The site on this Pedobacter protein, annotated as Bacteriocin-protection, YdeI or OmpD-Associated, poses a mixed chemical problem. It is built mostly from glycine-rich loops, where aromatic and aliphatic side chains lie among lysines and exposed backbone. A binder has to cover greasy surface without stranding the polar groups beside it.

Target sequence: MSALLLDKILMLEKFPGKGGWTFVRLPEIKTPSGKPLGWDKVRALFDDFEVSEMGLLSLGNGQRFLPVKSQIRKSIGKQAGDQIRLQLFARIKELDVRAEFLLCLEDDPEALTHFQSWKAQEREKYISWIEQAQNTEQQVERMAQAVDRIAAGLFFTS

Starting design, a 64-residue minibinder: SRAERLKAELRRLIRTHKFLAENGLASPEELERIENQIFQVMLAAIDEGFADDDPDEDRIFGWN

A model of the two together, with the target as the first chain:
């Protein structure tokens, strides 16, 4: 279950100029200190229309905003000047399988040596199998199994 | 063209912000100043009309 970050009635606005983006201002949500732009992702409900993942953008003064694209506006029948109910939920950070698997291999020099000696197609078989697990716990279990098999020099299908 | 210069400047600022943030080389205040610069360049791009109602923020900001 994702943590609720915001549930407010907010007004759709439009930036001035020829191109003019429609957006919603998020004054209660501040940029995390010391992180790159887009580090924090959210799941958003614009009225009843869900966007599974969005990056929060910066107004440059510590305040954040979200663009409200035409697909969203058409679905909810609204435009700049209208009010929406905006619900934001923190995204649970998904496991970066490739990065975490590399860290696991780096802790086992024999496995790392075998894995690095293989062609990319063989390396991808292990990575794909790990990625296909139903949840993060199973992905971690598959990483451990993969490292043990690779340390023994075993290709994925051997 | 001016559109290409604005896009290049935006990419440069975003890369600089990412580098400084990831390496701890700037204070929160310096990072906020760069964020303001990014926003101002973005507004200039919108004013020129090449960033319309359907912005491609993933391409513009380089995140997935």
């Amino acid at each position: 279950m994702s943590a609720l970050l915001l549930d407010k009635i907010l007004m759709l606005e439009k930036f001035p100029g020829k191109g003019g983006w429609t957006f919603v201002r998020l004054p209660e949500i501040k940029t995390p200190s010391g992180k790159p732009l887009g580090w924090d992702k959210v799941r958003a409900l614009f009225d009843d229309f869900e966007v599974s993942e969005m990056g929060l953008l910066s107004l440059g003064n510590g305040q954040r905003f979200l663009p409200v694209k035409s697909q969203i506006r058409k679905s909810i029948g609204k435009q700049a000047g209208d009010q929406i109910r905006l619900q934001l939920f923190a995204r649970i950070k998904e496991l970066d399988v490739r990065a975490e698997f590399l860290l696991c291999l780096e802790d086992d020099p024999e496995a790392l040596t075998h894995f690095q000696s293989w062609k990319a197609q063989e390396r991808e078989k292990y990575i794909s199998w790990i990625e296909q697990a139903q949840n993060t716990e199973q992905q971690v279990e598959r990483m451990a199994q993969a490292v043990d098999r690779i340390a023994a020099g075993l290709f994925f299908t051997s | 063209s001016r559109a290409e210069r604005l896009k290049a400047e935006l990419r440069r600022l975003i890369r600089t912000h990412k580098f400084l943030a990831e390496n701890g080389l700037a204070s929160p205040e310096e990072l906020e100043r760069i964020e303001n610069q990014i926003f101002q360049v973005m507004l200039a791009a919108i004013d020129e009309g090449f960033a319309d109602d359907d912005p491609d923020e993933d391409r513009i900001f380089g995140w997935n």

Every structure and binding verdict here comes from computation, not measurement. Each candidate is made from the best design so far, the incumbent, and compared with it.

## Candidate 1: D47I

As far as predicted binding goes, D47I is about neutral. In binder helix 2, D47 only grazes target G17 and K18; isoleucine rests on P16 and G17, with a backbone hydrogen bond to K18. Among other shifts, binder D53 loses its salt bridge to target R73, so gains and losses may cancel. D47 stays.

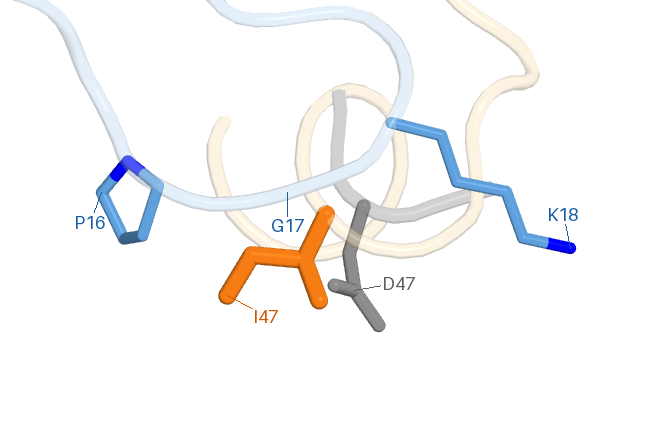
D47I beside target P16, G17 and K18, with the old side chain gray, the new one orange and target residues blue. These views use one predicted model apiece and draw its polar contacts as dashes; only those that persist from model to model count as bonds in the text.

## Candidate 2: F39W+F61A

When F39W+F61A is applied, binding is expected to weaken. Binder F39, in helix 2, lies against target F15 and L59, while binder F61, in helix 3, covers target L57. The candidate cannot be placed reliably, so crowding by tryptophan and lost coverage with alanine both remain guesses. Neither substitution is kept.

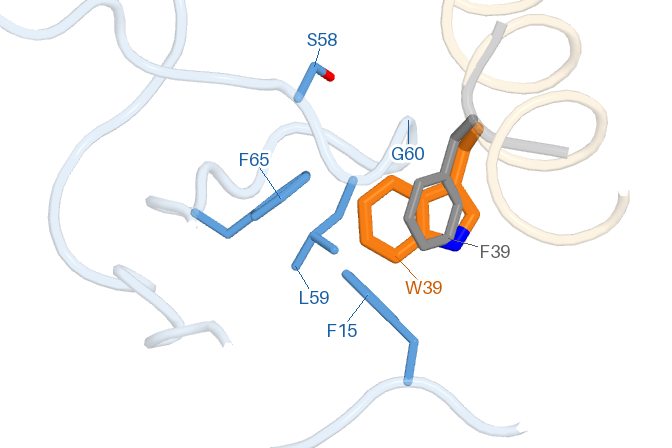
F39W, overlaid on the earlier pose, with target F15, S58, L59, G60 and F65.

## Candidate 3: M42A

M42A underperforms the incumbent in the prediction and is dropped. From helix 2, methionine reaches three target aromatics, F15, W21 and F65. No dependable pose emerges for alanine, but a lone methyl group is probably too short to fill that space.

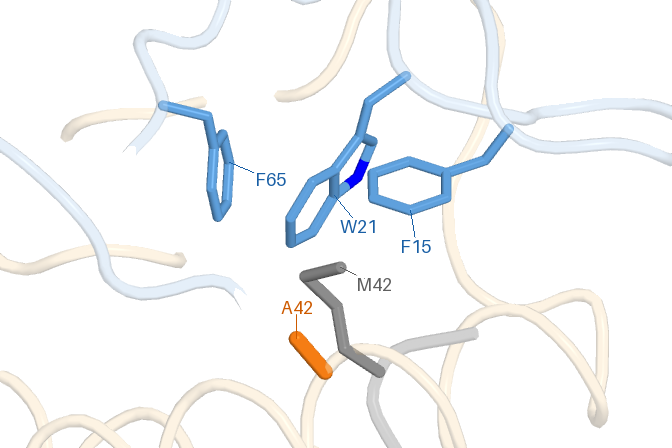
M42A with target F15, W21 and F65.

## Candidate 4: P28G

Versus the incumbent, P28G is predicted to bind about equally well. Neither residue at this helix 2 position keeps a lasting hold on the target, which may explain the indifference. A new contact between binder I38 and target L37 brings no clear benefit, and P28 stays.

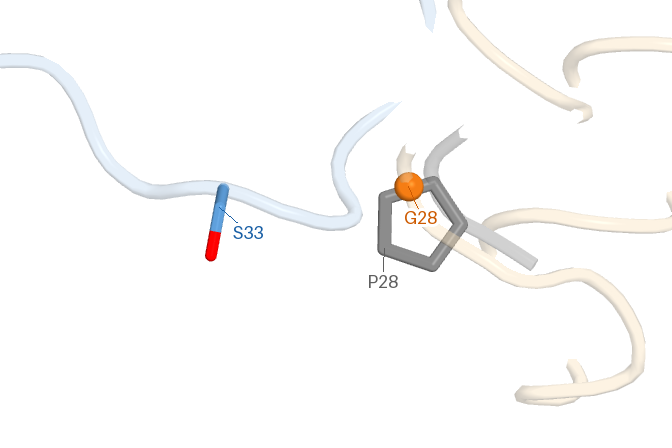
P28G with target S33.

## Candidate 5: D53Y+W63Y

For modelled binding, D53Y+W63Y is detrimental. Both positions are in binder loops: D53 pairs with target R73, and W63 lies on target G55 and L57. Tyrosine removes the charge from one and shrinks the ring system of the other. Either could matter, and there is no trustworthy pose to inspect. The pair is discarded.

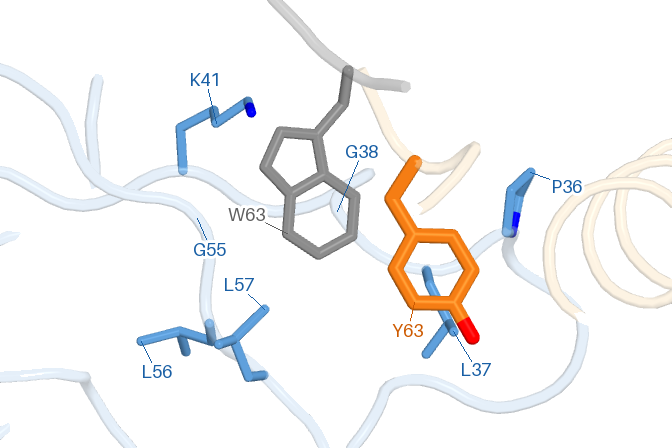
W63Y, overlaid on the earlier pose, with target residues including L37, G55 and L57.

## Candidate 6: A51L

With A51L applied, predicted binding strengthens, giving a new incumbent. This binder loop residue touches target W21 both before and after, and leucine offers the indole more nonpolar surface. Binder L31, E35 and D47 also gain contacts with target G34, S58 and G17, respectively, so the benefit may partly reflect how the whole binder settles.

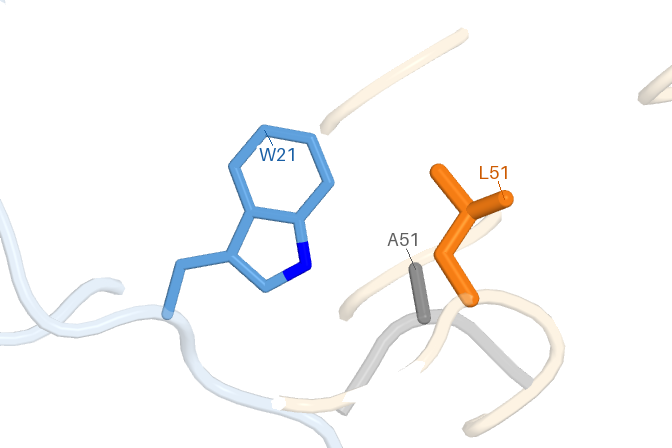
A51L with target W21.

## Candidate 7: F61V

F61V falls below the incumbent in computed binding. Phenylalanine reaches from helix 3 to target L57, whereas valine makes no consistent contact. Binder W63 also loses its hydrogen bond to the target L37 backbone and its contact with target G55. The ring seems to both cover the target and steady its neighbour, and F61 stays.

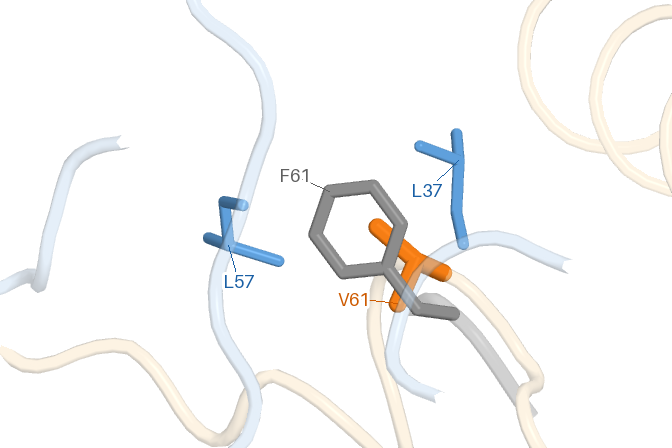
F61V with target L37 and L57.

## Candidate 8: E32R

Against the incumbent, E32R binds about as well in the model and is not adopted. In helix 2, glutamate hydrogen-bonds to the backbone of target G62, while arginine simply leans on that residue. Tolerance of a charge reversal suggests that neither the acid nor its bond is essential.

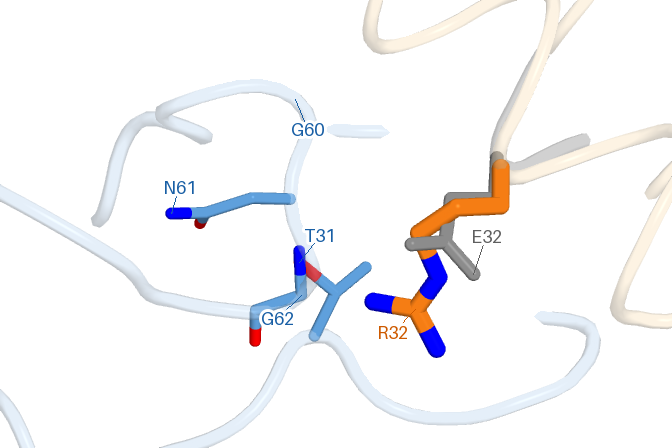
E32R with target T31, G60, N61 and G62.

## Candidate 9: D52F+D56P

In terms of predicted binding, D52F+D56P is severely detrimental. In the binder loop, the D52 backbone hydrogen-bonds to target W21, and D56 only brushes target K69. The candidate has no reliable placement. A bulky ring or proline's restricted backbone might distort the loop, but their effects cannot be separated. Both are dropped.

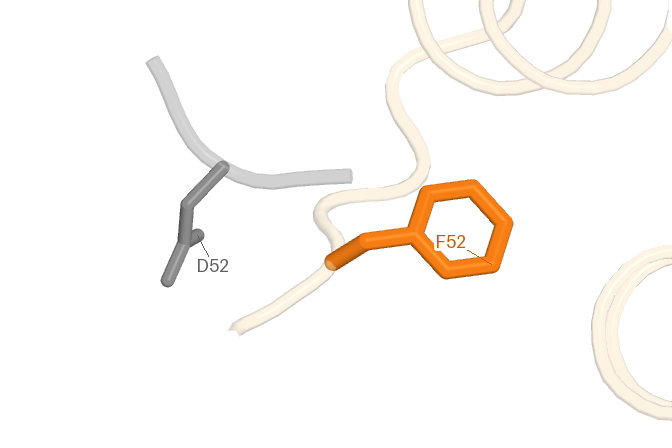
D52F, overlaid on the earlier pose, with no target residue near enough to draw.

## Candidate 10: P55A+R59E

When P55A+R59E is applied, binding is expected to strengthen, and both substitutions carry forward. Binder loop residue P55 touches target W21 and P67; alanine gives up those contacts but keeps the backbone hydrogen bond to target K69. Position 59, in helix 3, has no persistent target contact either way.

Binder D53 gains hydrogen bonds to the backbones of target G19 and S70, while some contacts fade, including binder L51 on target W21. A more pliable loop could explain the gain, as could added negative charge near a lysine-rich site; neither substitution is tested alone.

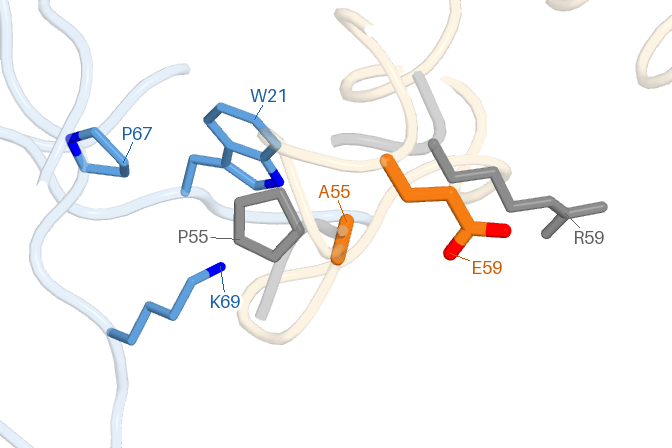
P55A+R59E with target W21, P67 and K69.

## Candidate 11: E32M

E32M roughly matches the incumbent in the prediction. Glutamate touches target N61 and hydrogen-bonds to G62; methionine trades the bond for packing along target G60, N61 and G62. Binder N36 gains a hydrogen bond to the target G60 backbone. Position 32 again looks permissive, and E32 stays.

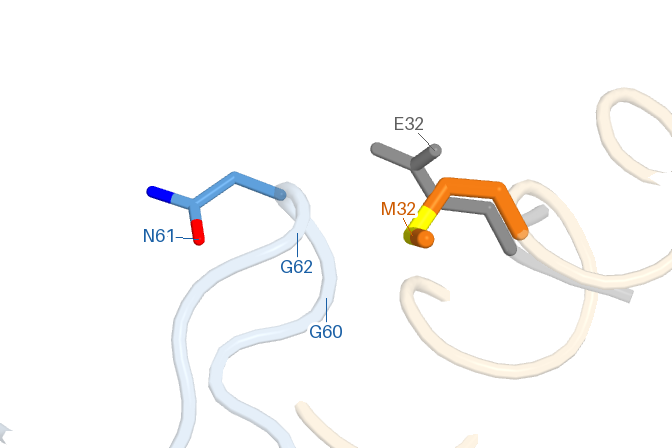
E32M with target G60, N61 and G62.

## Candidate 12: L51T

Versus the incumbent, L51T is predicted to bind worse. Leucine now only skims target G19 and W21, whereas threonine sits against G19 and hydrogen-bonds to W21 through its backbone. Binder F50 also engages target W21, but binder E32 and E35 lose contacts with target N61 and S58, respectively. This mixed exchange does not clearly explain the decline. L51 stays.

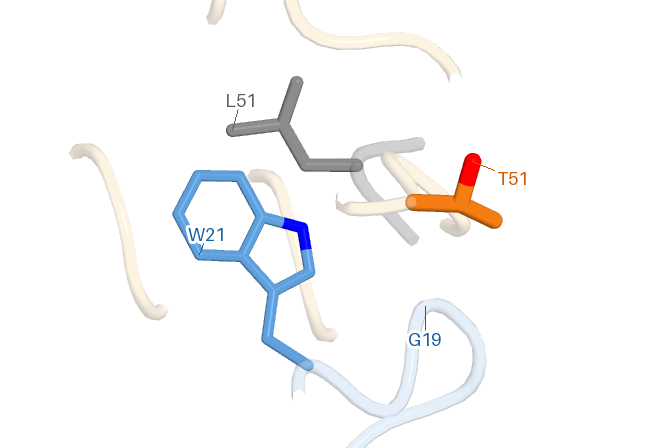
L51T with target G19 and W21, the old binder overlaid on the new pose.

## Candidate 13: D47S

As far as computed binding goes, D47S is about neutral. Serine loses the contact with target G17 but keeps the backbone hydrogen bond to target K18, which needs no particular side chain. Binder D53 loses its bonds to target G19 and S70 at no evident cost. The incumbent stands.

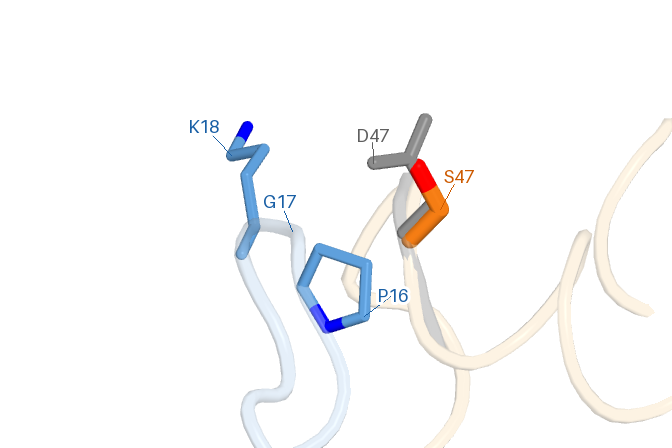
D47S with target P16, G17 and K18.

## Candidate 14: E57V

With E57V applied, predicted binding strengthens greatly, and this candidate becomes the incumbent. In helix 3, glutamate touches target P67 and forms a salt bridge with K69. Valine instead nestles against target W21 and L57, while binder M42 loses contact with target F65. Burying nonpolar surface plausibly repays more than an ion pair that must compete with water.

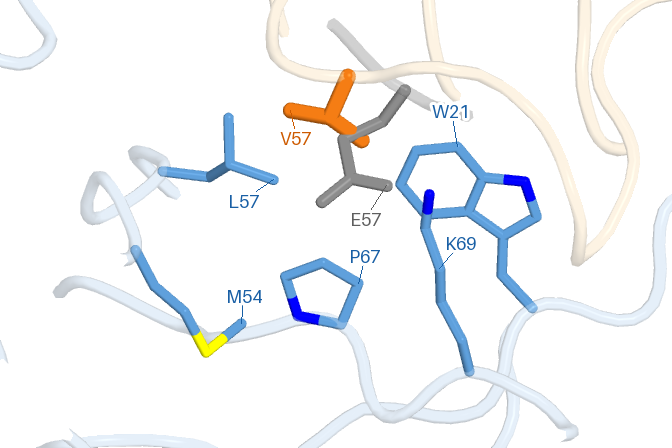
E57V with target W21, M54, L57, P67 and K69.

## Candidate 15: M42R

M42R underperforms the incumbent by a wide computed margin and is rejected. Methionine lies against target W21, and the arginine candidate finds no convincing pose. Burying a charge among hydrophobic residues is the likely penalty. Taken with M42A, this suggests that the position needs both reach and nonpolar character.

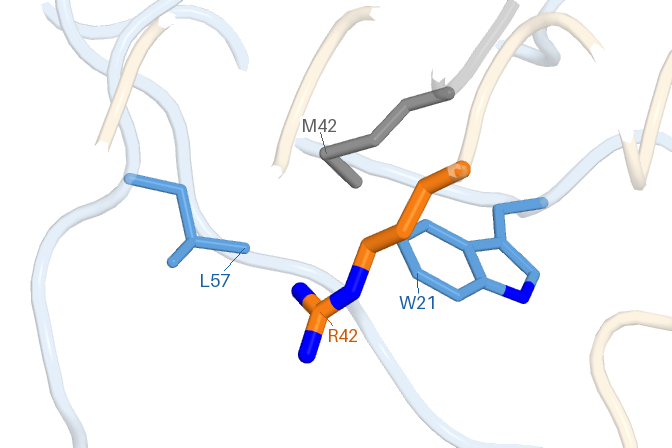
M42R with target W21 and L57.

## Candidate 16: V57I

Compared with the incumbent, V57I is modelled to bind about equally well. Both branched side chains contact target W21 and L57, so the extra carbon apparently fits without adding much. Binder E32 loses its hydrogen bond to target G62 with little apparent consequence. V57 stays.

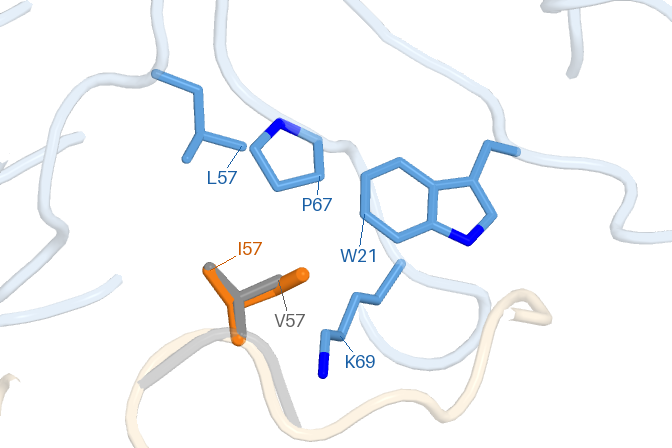
V57I with target W21, L57, P67 and K69.

## Candidate 17: N36M

For predicted binding, N36M is essentially neutral. Asparagine and methionine both rest on target G60 from helix 2. Glycine offers no side chain to bury, which may be why a greasier partner gains nothing. N36 stays.

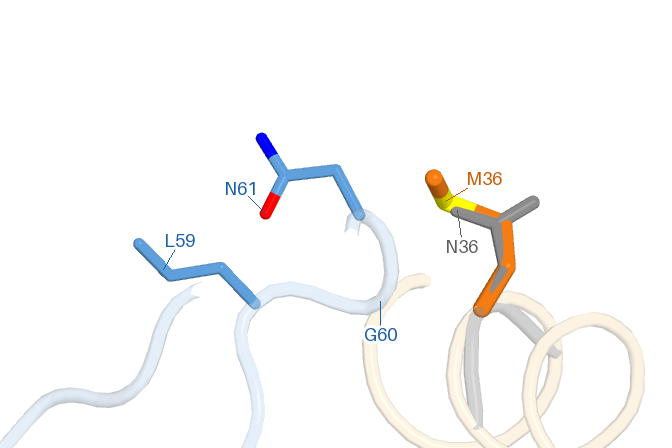
N36M with target L59, G60 and N61.

## Candidate 18: A21V+M42L

When A21V+M42L is applied, binding is expected to weaken. Binder A21, in helix 1, fits against target K35 and P36, and valine loses those contacts. Binder H17 also leaves target P36 and L37 to hydrogen-bond with target W39. At binder position 42, leucine touches target W21 as methionine does. Valine may push helix 1 aside, but a cost from leucine cannot be excluded. Neither is kept.

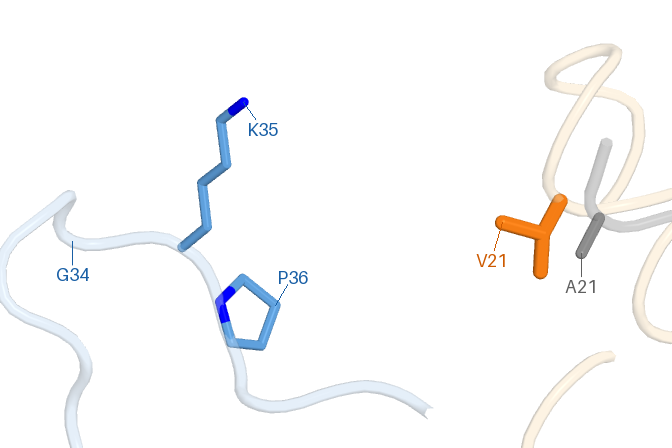
A21V with target G34, K35 and P36.

## The resulting design

The overall best is candidate 14, which carries A51L+P55A+E57V+R59E. It is predicted to bind far better than the start, with a confidently modelled interface.

Final sequence: SRAERLKAELRRLIRTHKFLAENGLASPEELERIENQIFQVMLAAIDEGFLDDDADVDEIFGWN

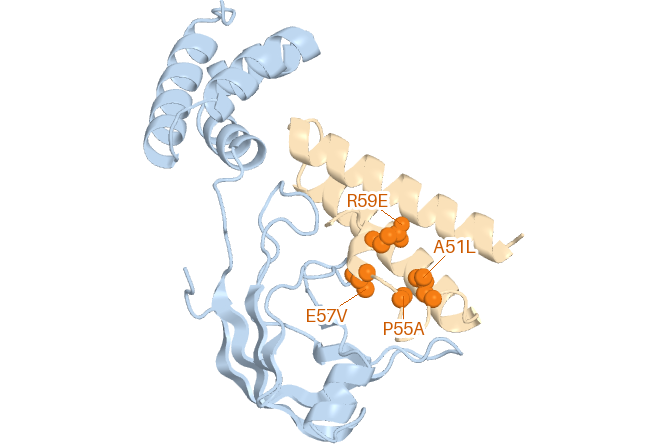
The whole final complex, with the target pale blue, the binder pale orange and side chains that differ from the start as orange spheres.

## What this target wants

The predictions favor a hydrophobic core over target F15, W21 and L57. Binder F39, M42, L43 and I46 supply it from helix 2, joined by valine or isoleucine at 57 and the aromatics F61 and W63, which also cover target L37. Of these, L43 and I46 are supported by contacts alone.

Beside the core, the favored binder loop, residues 52 to 55, hydrogen-bonds to target G19, W21, K69 and S70, often through backbone, and D53 pairs with target R73. Leucine fares better than alanine or threonine at binder position 51, and A55 and E59 are favored as a pair. Binder positions 28, 32, 36 and 47 tolerate the replacements tried.

The predictions argue against a tiny or charged side chain at binder position 42, a small one at 61, and glutamate at 57 despite its salt bridge. On the weaker evidence of paired substitutions, they also discourage enlarging binder A21 or F39 and replacing D52, D53, D56 or W63.